# Mutating an antibody against N-acetylglutamate synthase

The target, N-acetylglutamate synthase or one domain of it: MARSLDGLVLAPVADQAPGQVGTRTRFTYHEKDGEIWAEYTGGDVVRGHLVGTREGDRLDFRYVQLKEDGTTSSGHCVSTVVELPDGRVRLEESWEWESQAGSGTSVVEQVTAHEH

The starting antibody Fv: VH: QVQLVQSGAEVKKPGASVKVSCKASGYTFTNYWIHWVRQAPGQGLEWMGRIFPGNVRTKYAPRLQDRVTMTRDTSTSTVYMELSSLRSEDTAVYYCARSPRGKSISLDYWGQGTTVTVSS VL: DVVMTQSPLSLPVTLGQPASISCKSSQSLQHWDGDNNLNWFQQRPGQSPRRLIYEISNRSSGVPDRFSGSGSGTDFTLKISRVEAEDVGVYYCMQGFDVLLTFGQGTRLEIK

Predicted structure:
Amino acid sequence: MARSLDGLVLAPVADQAPGQVGTRTRFTYHEKDGEIWAEYTGGDVVRGHLVGTREGDRLDFRYVQLKEDGTTSSGHCVSTVVELPDGRVRLEESWEWESQAGSGTSVVEQVTAHEH
Amino acid sequence: QVQLVQSGAEVKKPGASVKVSCKASGYTFTNYWIHWVRQAPGQGLEWMGRIFPGNVRTKYAPRLQDRVTMTRDTSTSTVYMELSSLRSEDTAVYYCARSPRGKSISLDYWGQGTTVTVSS
Amino acid sequence: DVVMTQSPLSLPVTLGQPASISCKSSQSLQHWDGDNNLNWFQQRPGQSPRRLIYEISNRSSGVPDRFSGSGSGTDFTLKISRVEAEDVGVYYCMQGFDVLLTFGQGTRLEIK
């Protein structure tokens, strides 16, 4: 059975490389009965939210964010849930903006206790 | 057309403060960031911080955050940068520059610069 | 801090010849949400800086097409295909990763 995301904190892998300055983006995930949602902040995002569904190891969600200059943006993401050898969760994300042009991929991973 | 017009040159003693103004025209003042960048004589550019006039959110360079304050007056479309506890190394030309709201930061229009000289 | 390193720092060029300026960042500027925040500025003698290029490769309005920007990750380049007398000045790259801006040291372009 796929591991629950409820209560997990995830961060972009690109922000966690040694010696790099990161955006300090953190996603706090919740899950109940195939429903997922999260809150996030980081970089110039002052409030971010996502909501969607989980079927097995696939997430399908929409996200919306408010930036420091009062602008908003929104998009759609499909993620694959991967369990790492050390027991942490990774999300492999395929996202696209809906409020503007652009699409891409990203990877977020559950943060270690040391980074809490 | 977009213009950023800055206040005139200042001569200050160490330990004093300076307040430089930047008056914007030709666009919606509350919809664009204003950044401050300084340039010591013969040196490169150093970012000091930014303010969003629409909601007064600020972010300052960590080296300067204890000494710099940015404010605005929407009735005059003017941003102010105040630098306190001046030292000789604060002698520089101070620029304001505009950045579009939303996407990546990009300083698209610059003021003419304000020379601040700190000498005993 | 993200350190931006330009080379060369001094660039003497013959009129009509190409010029190339390198800018390297101490870490990738690729933002996880797809943004790229690398800009180029020109400062002519006695003038304020002027934006030339934003988001790596987009020319600002009024900038001649002999200016082009390219690069990715940590390595970025400004090219001038045919240097003209008016191009004399200092060129700066700038990054805005995590909204803390840093500039390269500058490259002084001179006509020899």

The site spans β-strands and loops of the target. The heavy chain gathers around the acidic target residues Glu68 and Asp69, while the light chain starts against target Pro12 and the stretch from Gln20 to Thr23. Antibody residues are marked heavy or light, and numbering is sequential along each chain. All structures and outcomes here come from computation, and none has been measured.

Each round mutates the parent, the best design so far, and is judged against it.

## Round 1: light G34I

What happens when light Gly34, in CDR-L1, becomes isoleucine?

Prediction: The effect is large and positive. Glycine only grazes target Trp95, whereas isoleucine lays a branched, nonpolar side chain against target Pro12 and Thr23. The antibody shifts, bringing light Leu29 onto target Pro12, Val13 and Ala14 and taking light Phe97 off target Gly22. Both the added packing and the new orientation may contribute. G34I is carried forward.

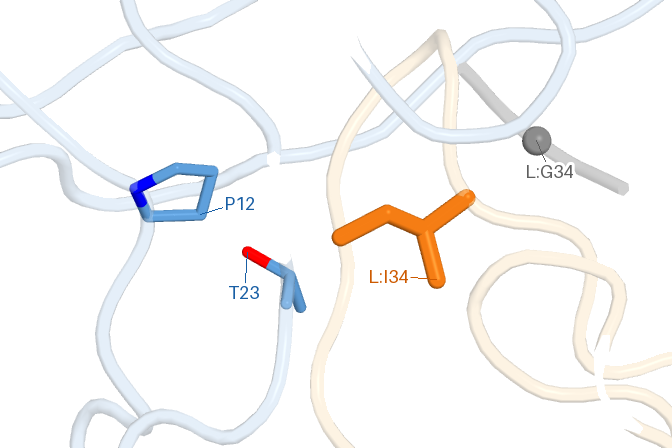
Light G34I by target Pro12 and Thr23, with the earlier antibody overlaid on the new pose, the old side chain gray, the new orange and the target residues blue. Each close-up shows one of several predicted models, with close polar atoms joined by dashes; a bond that most other predictions lack is treated as absent in the text.

## Round 2: light W32F

How does phenylalanine fare in place of light Trp32, in CDR-L1?

Prediction: The mutation has a negative effect. In the shifted parent, tryptophan sits among target Phe27, Tyr40, Phe61, Tyr63, Cys77, Trp95 and Trp97, hydrogen bonding to Tyr40 and Gln65. Phenylalanine keeps the aromatic neighbours and bonds to Gln65 through its backbone, but loses Cys77 and the Tyr40 bond. Its smaller ring, which has no NH, probably fits this pocket less fully.

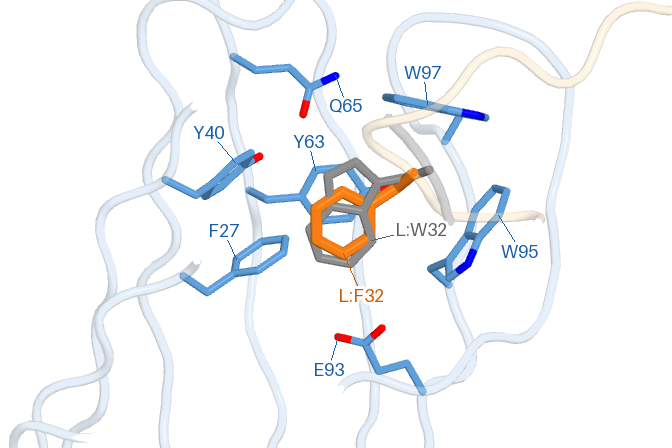
Light W32F among target residues including Phe27, Tyr40, Gln65 and Trp95.

## Round 3: heavy W33Y

What if heavy Trp33, in CDR-H1, becomes tyrosine?

Prediction: The effect is roughly neutral, and the parent stays. Tryptophan rests against target Glu68 and Asp69. Tyrosine gives up Glu68 but adds a hydrogen bond to Asp69, while heavy Lys59 gains a salt bridge to target Glu68. Gains and losses appear to balance.

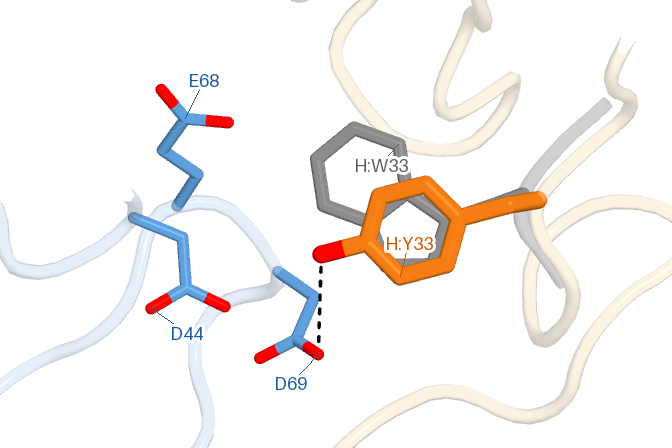
Heavy W33Y with target Asp44, Glu68 and Asp69.

## Round 4: heavy R101N

What does asparagine do in place of heavy Arg101, in CDR-H3?

Prediction: Its effect is strongly negative. Arginine lies along target Asp69 and Thr71 and hydrogen bonds to the Asp69 backbone. The mutant cannot be placed reliably on the target. Asparagine may be too short for those contacts, and it removes a positive charge beside an acidic loop.

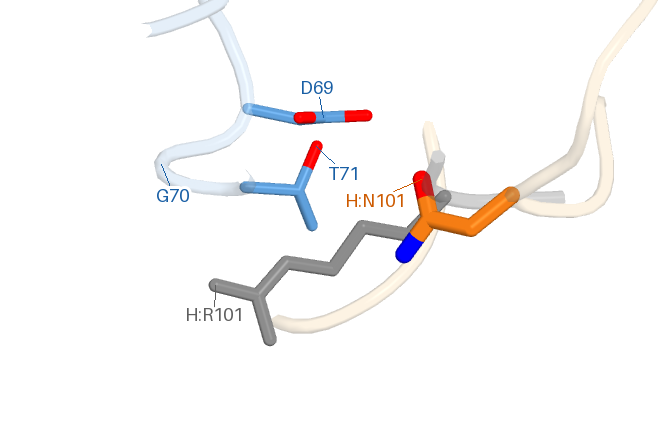
Heavy R101N overlaid on the parent's pose, by target Asp69, Gly70 and Thr71.

## Round 5: heavy R50K

How does lysine compare with heavy Arg50, in CDR-H2?

Prediction: A large negative effect follows. Arginine forms a salt bridge with target Glu68, and with lysine the modelled complex becomes uncertain. Since the charge is unchanged, arginine's reach and its flat, hydrogen-bonding guanidinium group probably matter.

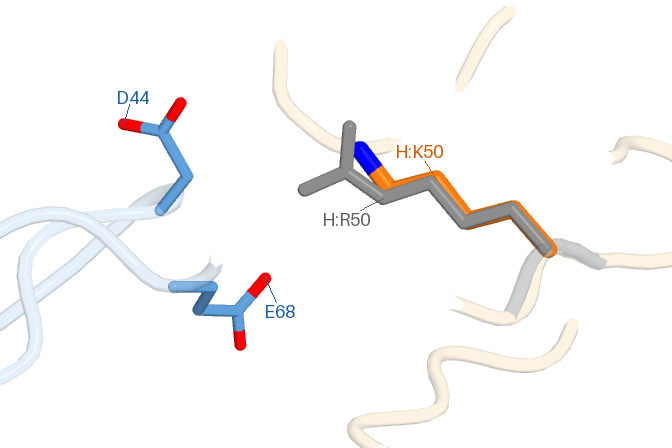
Heavy R50K overlaid on the parent's pose, by target Asp44 and Glu68.

## Round 6: heavy F52M

What comes of changing heavy Phe52, in CDR-H2, to methionine?

Prediction: The effect is negative. Both side chains lean on target Asp69, and the mutant even adds a salt bridge from heavy Lys59 to target Glu68. The contacts do not explain the decline, though a rigid ring may support the loop better than a flexible chain.

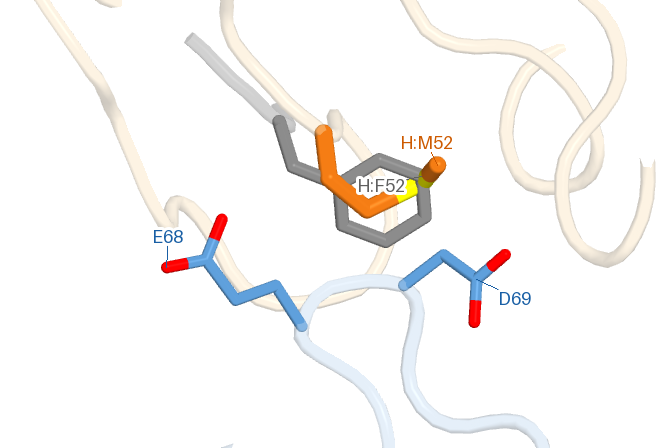
Heavy F52M beside target Glu68 and Asp69.

## Round 7: light I34N

What if light Ile34 becomes asparagine?

Prediction: This has a negative effect. Isoleucine covers target Pro12 and Thr23, but asparagine finds no lasting partner. The antibody shifts, and light Leu29 leaves target Pro12, Val13 and Ala14, although light Asp33 gains a salt bridge to target Lys67. Taken with glycine, this suggests the position needs nonpolar bulk.

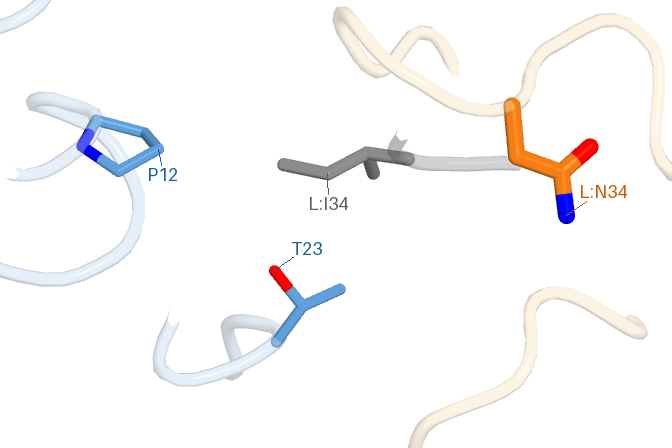
Light I34N with target Pro12 and Thr23.

## Round 8: light W32P

How does the design respond to proline at light Trp32?

Prediction: The effect is negative, and large. Tryptophan's ring system, which fills the target's aromatic pocket, is gone, and no dependable arrangement emerges. Proline is probably too small for the space and may also distort CDR-L1.

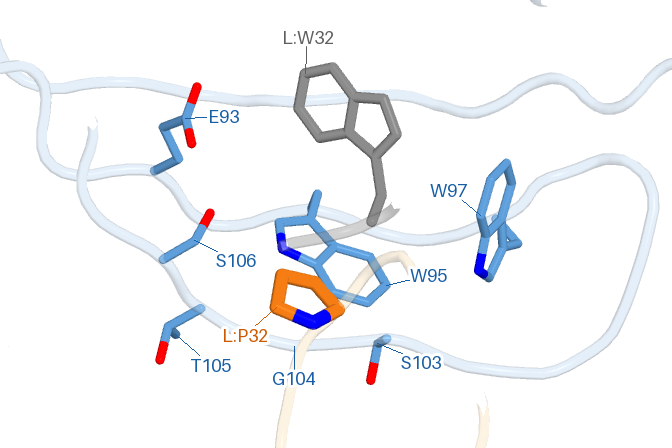
Light W32P overlaid on the parent's pose, near target Glu93, Trp95, Trp97 and Ser106.

## Round 9: light F97T

What happens when threonine replaces light Phe97, in CDR-L3?

Prediction: The mutation has a strongly negative effect. Phenylalanine touches target Thr23, while threonine holds no consistent contact. Light Ile34 also loses target Pro12, and light Asp98 loses its hydrogen bond to the target Gly43 backbone. The ring may therefore help position its neighbours.

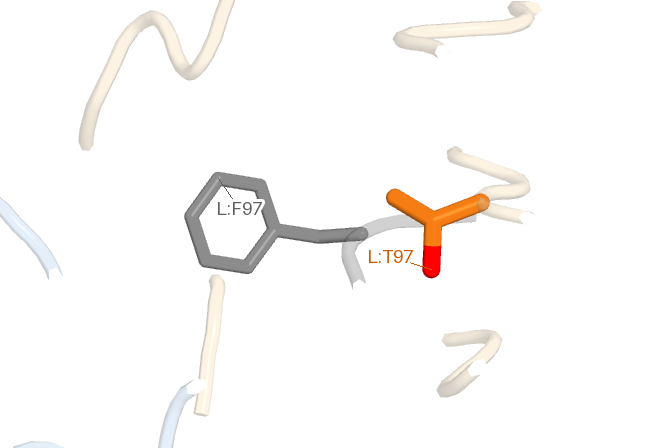
Light F97T, with the parent overlaid on the new pose and no target residue near enough to draw.

## Round 10: heavy F52V

How does valine fare at heavy Phe52?

Prediction: It brings a large negative effect. The parent's ring rests on target Asp69, whereas the mutant's position is unresolved. Valine is nonpolar but short, so reach may be why it costs more than methionine.

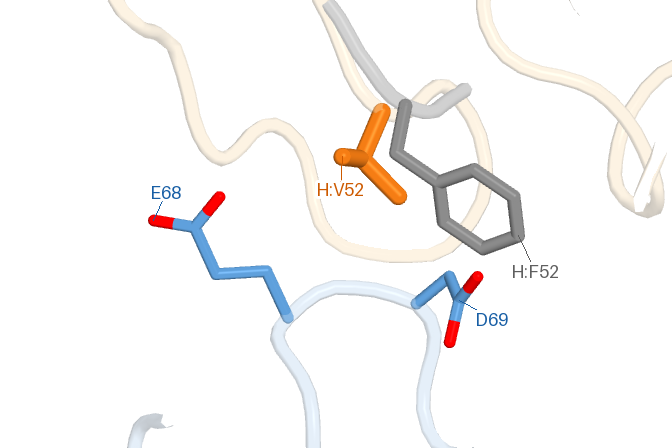
Heavy F52V overlaid on the parent's pose, by target Glu68 and Asp69.

## Round 11: light W32I

What does isoleucine do in place of light Trp32?

Prediction: Its effect is strongly negative. Tryptophan packs among the target's aromatic rings and bonds to target Tyr40 and Gln65, but isoleucine yields no trustworthy complex. Since phenylalanine costs less than isoleucine or proline, the pocket seems to prefer a broad, flat ring.

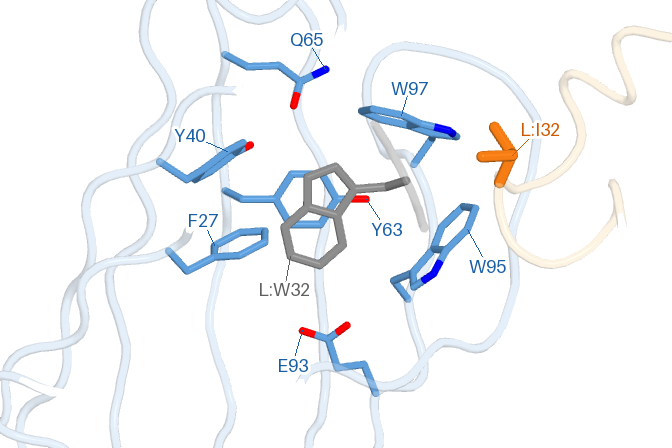
Light W32I overlaid on the parent's pose, among target Phe27, Tyr40, Tyr63, Trp95 and Trp97.

## Round 12: heavy F52N

What if heavy Phe52 becomes asparagine?

Prediction: The effect is large and negative. The ring that meets target Asp69 is removed, and the antibody's placement becomes doubtful. Asparagine could in principle hydrogen bond to aspartate, yet the mutations here together point to a need for a large nonpolar surface.

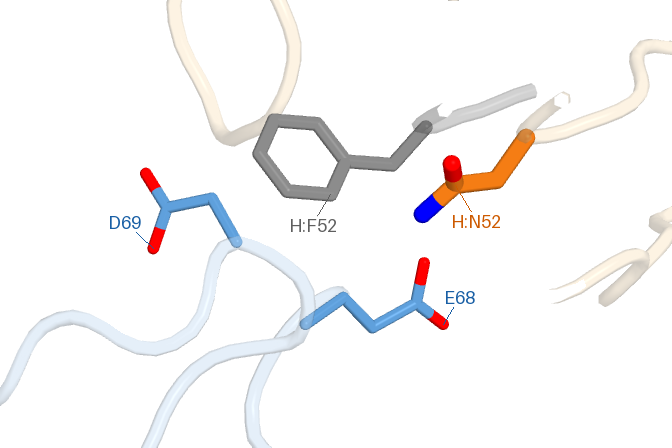
Heavy F52N with target Glu68 and Asp69.

## Round 13: heavy W33N

How does asparagine compare with heavy Trp33?

Prediction: A strongly negative effect results. Tryptophan spans target Glu68 and Asp69, and asparagine stays in contact with neither. Given that tyrosine is tolerated, an aromatic face is the likely requirement.

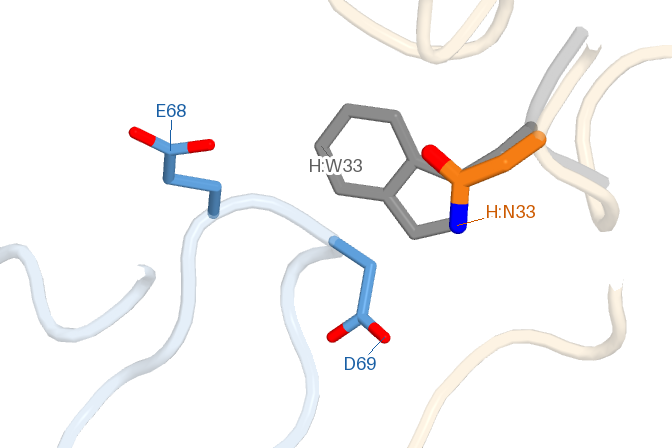
Heavy W33N with target Glu68 and Asp69.

## Round 14: light D33V

What comes of changing light Asp33, in CDR-L1, to valine?

Prediction: The mutation has a strongly positive effect. Aspartate touches and hydrogen bonds to target Thr25. Valine gives up the bond but packs against target Thr25, Tyr40 and Gly42. A nonpolar group probably suits the rim of the aromatic pocket better than a charge that must shed water. Elsewhere, heavy Arg57 stops packing against target Val46, as does light Asp98 against target Thr23. D33V joins the parent.

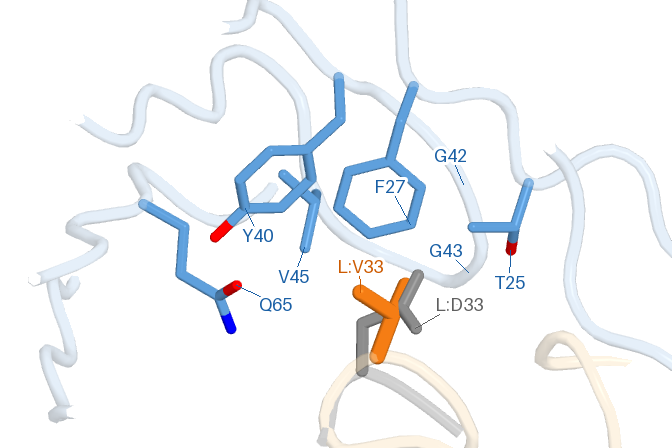
Light D33V among target residues including Thr25, Phe27, Tyr40 and Gly42.

## Round 15: light H31F

What happens when light His31, in CDR-L1, becomes phenylalanine?

Prediction: The effect is strongly negative. Histidine sits against target Pro12, Phe27 and Ser106 and hydrogen bonds to target Glu93. Phenylalanine keeps that packing and adds target Thr25 and Val108, but cannot make the bond. Light Trp32 also trades its bond to target Tyr40 for one to Glu93, and light Leu29 loses target Val13 and Thr23. Extra packing apparently cannot repay the disturbed polar network.

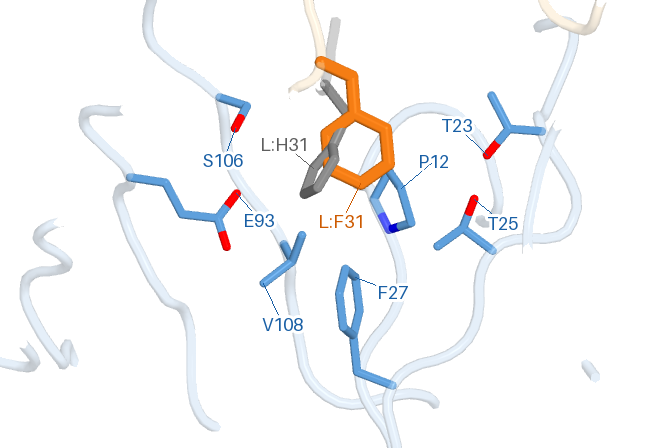
Light H31F among target residues including Pro12, Phe27, Glu93 and Ser106.

## The design with light G34I and D33V

The best design carries these two mutations, has a confidently modelled interface and is predicted to be far better than the start.

Its sequence: VH: QVQLVQSGAEVKKPGASVKVSCKASGYTFTNYWIHWVRQAPGQGLEWMGRIFPGNVRTKYAPRLQDRVTMTRDTSTSTVYMELSSLRSEDTAVYYCARSPRGKSISLDYWGQGTTVTVSS VL: DVVMTQSPLSLPVTLGQPASISCKSSQSLQHWVIDNNLNWFQQRPGQSPRRLIYEISNRSSGVPDRFSGSGSGTDFTLKISRVEAEDVGVYYCMQGFDVLLTFGQGTRLEIK

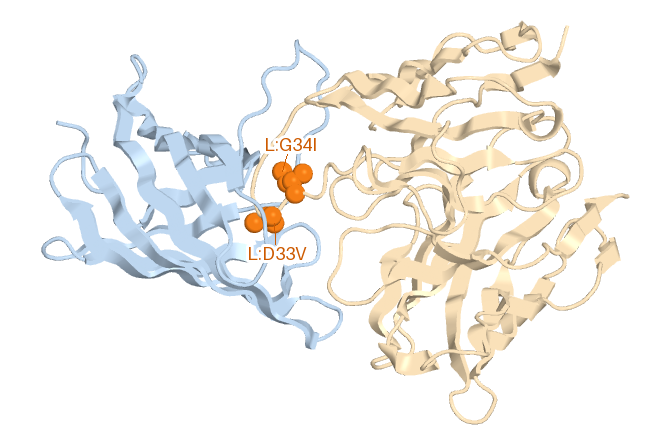
The whole complex, with the target pale blue, the antibody pale orange and the side chains of light G34I and D33V as orange spheres.

## What does this target want from a binder?

On the light chain, the predictions favor a largely nonpolar CDR-L1. Light Trp32 fills the aromatic pocket, light Val33 lines its rim, and light Ile34 and Leu29 cover target Pro12. Light His31 supplies a polar ring that bonds to target Glu93. Light Phe97 is preferred over threonine, perhaps as a support, since it shows no direct target contact in the final complex.

Around target Glu68 and Asp69, the predictions favor arginine at heavy 50 and 101, tryptophan or tyrosine at heavy 33, and phenylalanine at heavy 52.

They disfavor small replacements for the aromatic residues, aspartate at light 33, and glycine or asparagine at light 34. Even swaps that look conservative, such as heavy R50K and light H31F, are predicted to be costly, so matching charge or adding contacts is not enough by itself.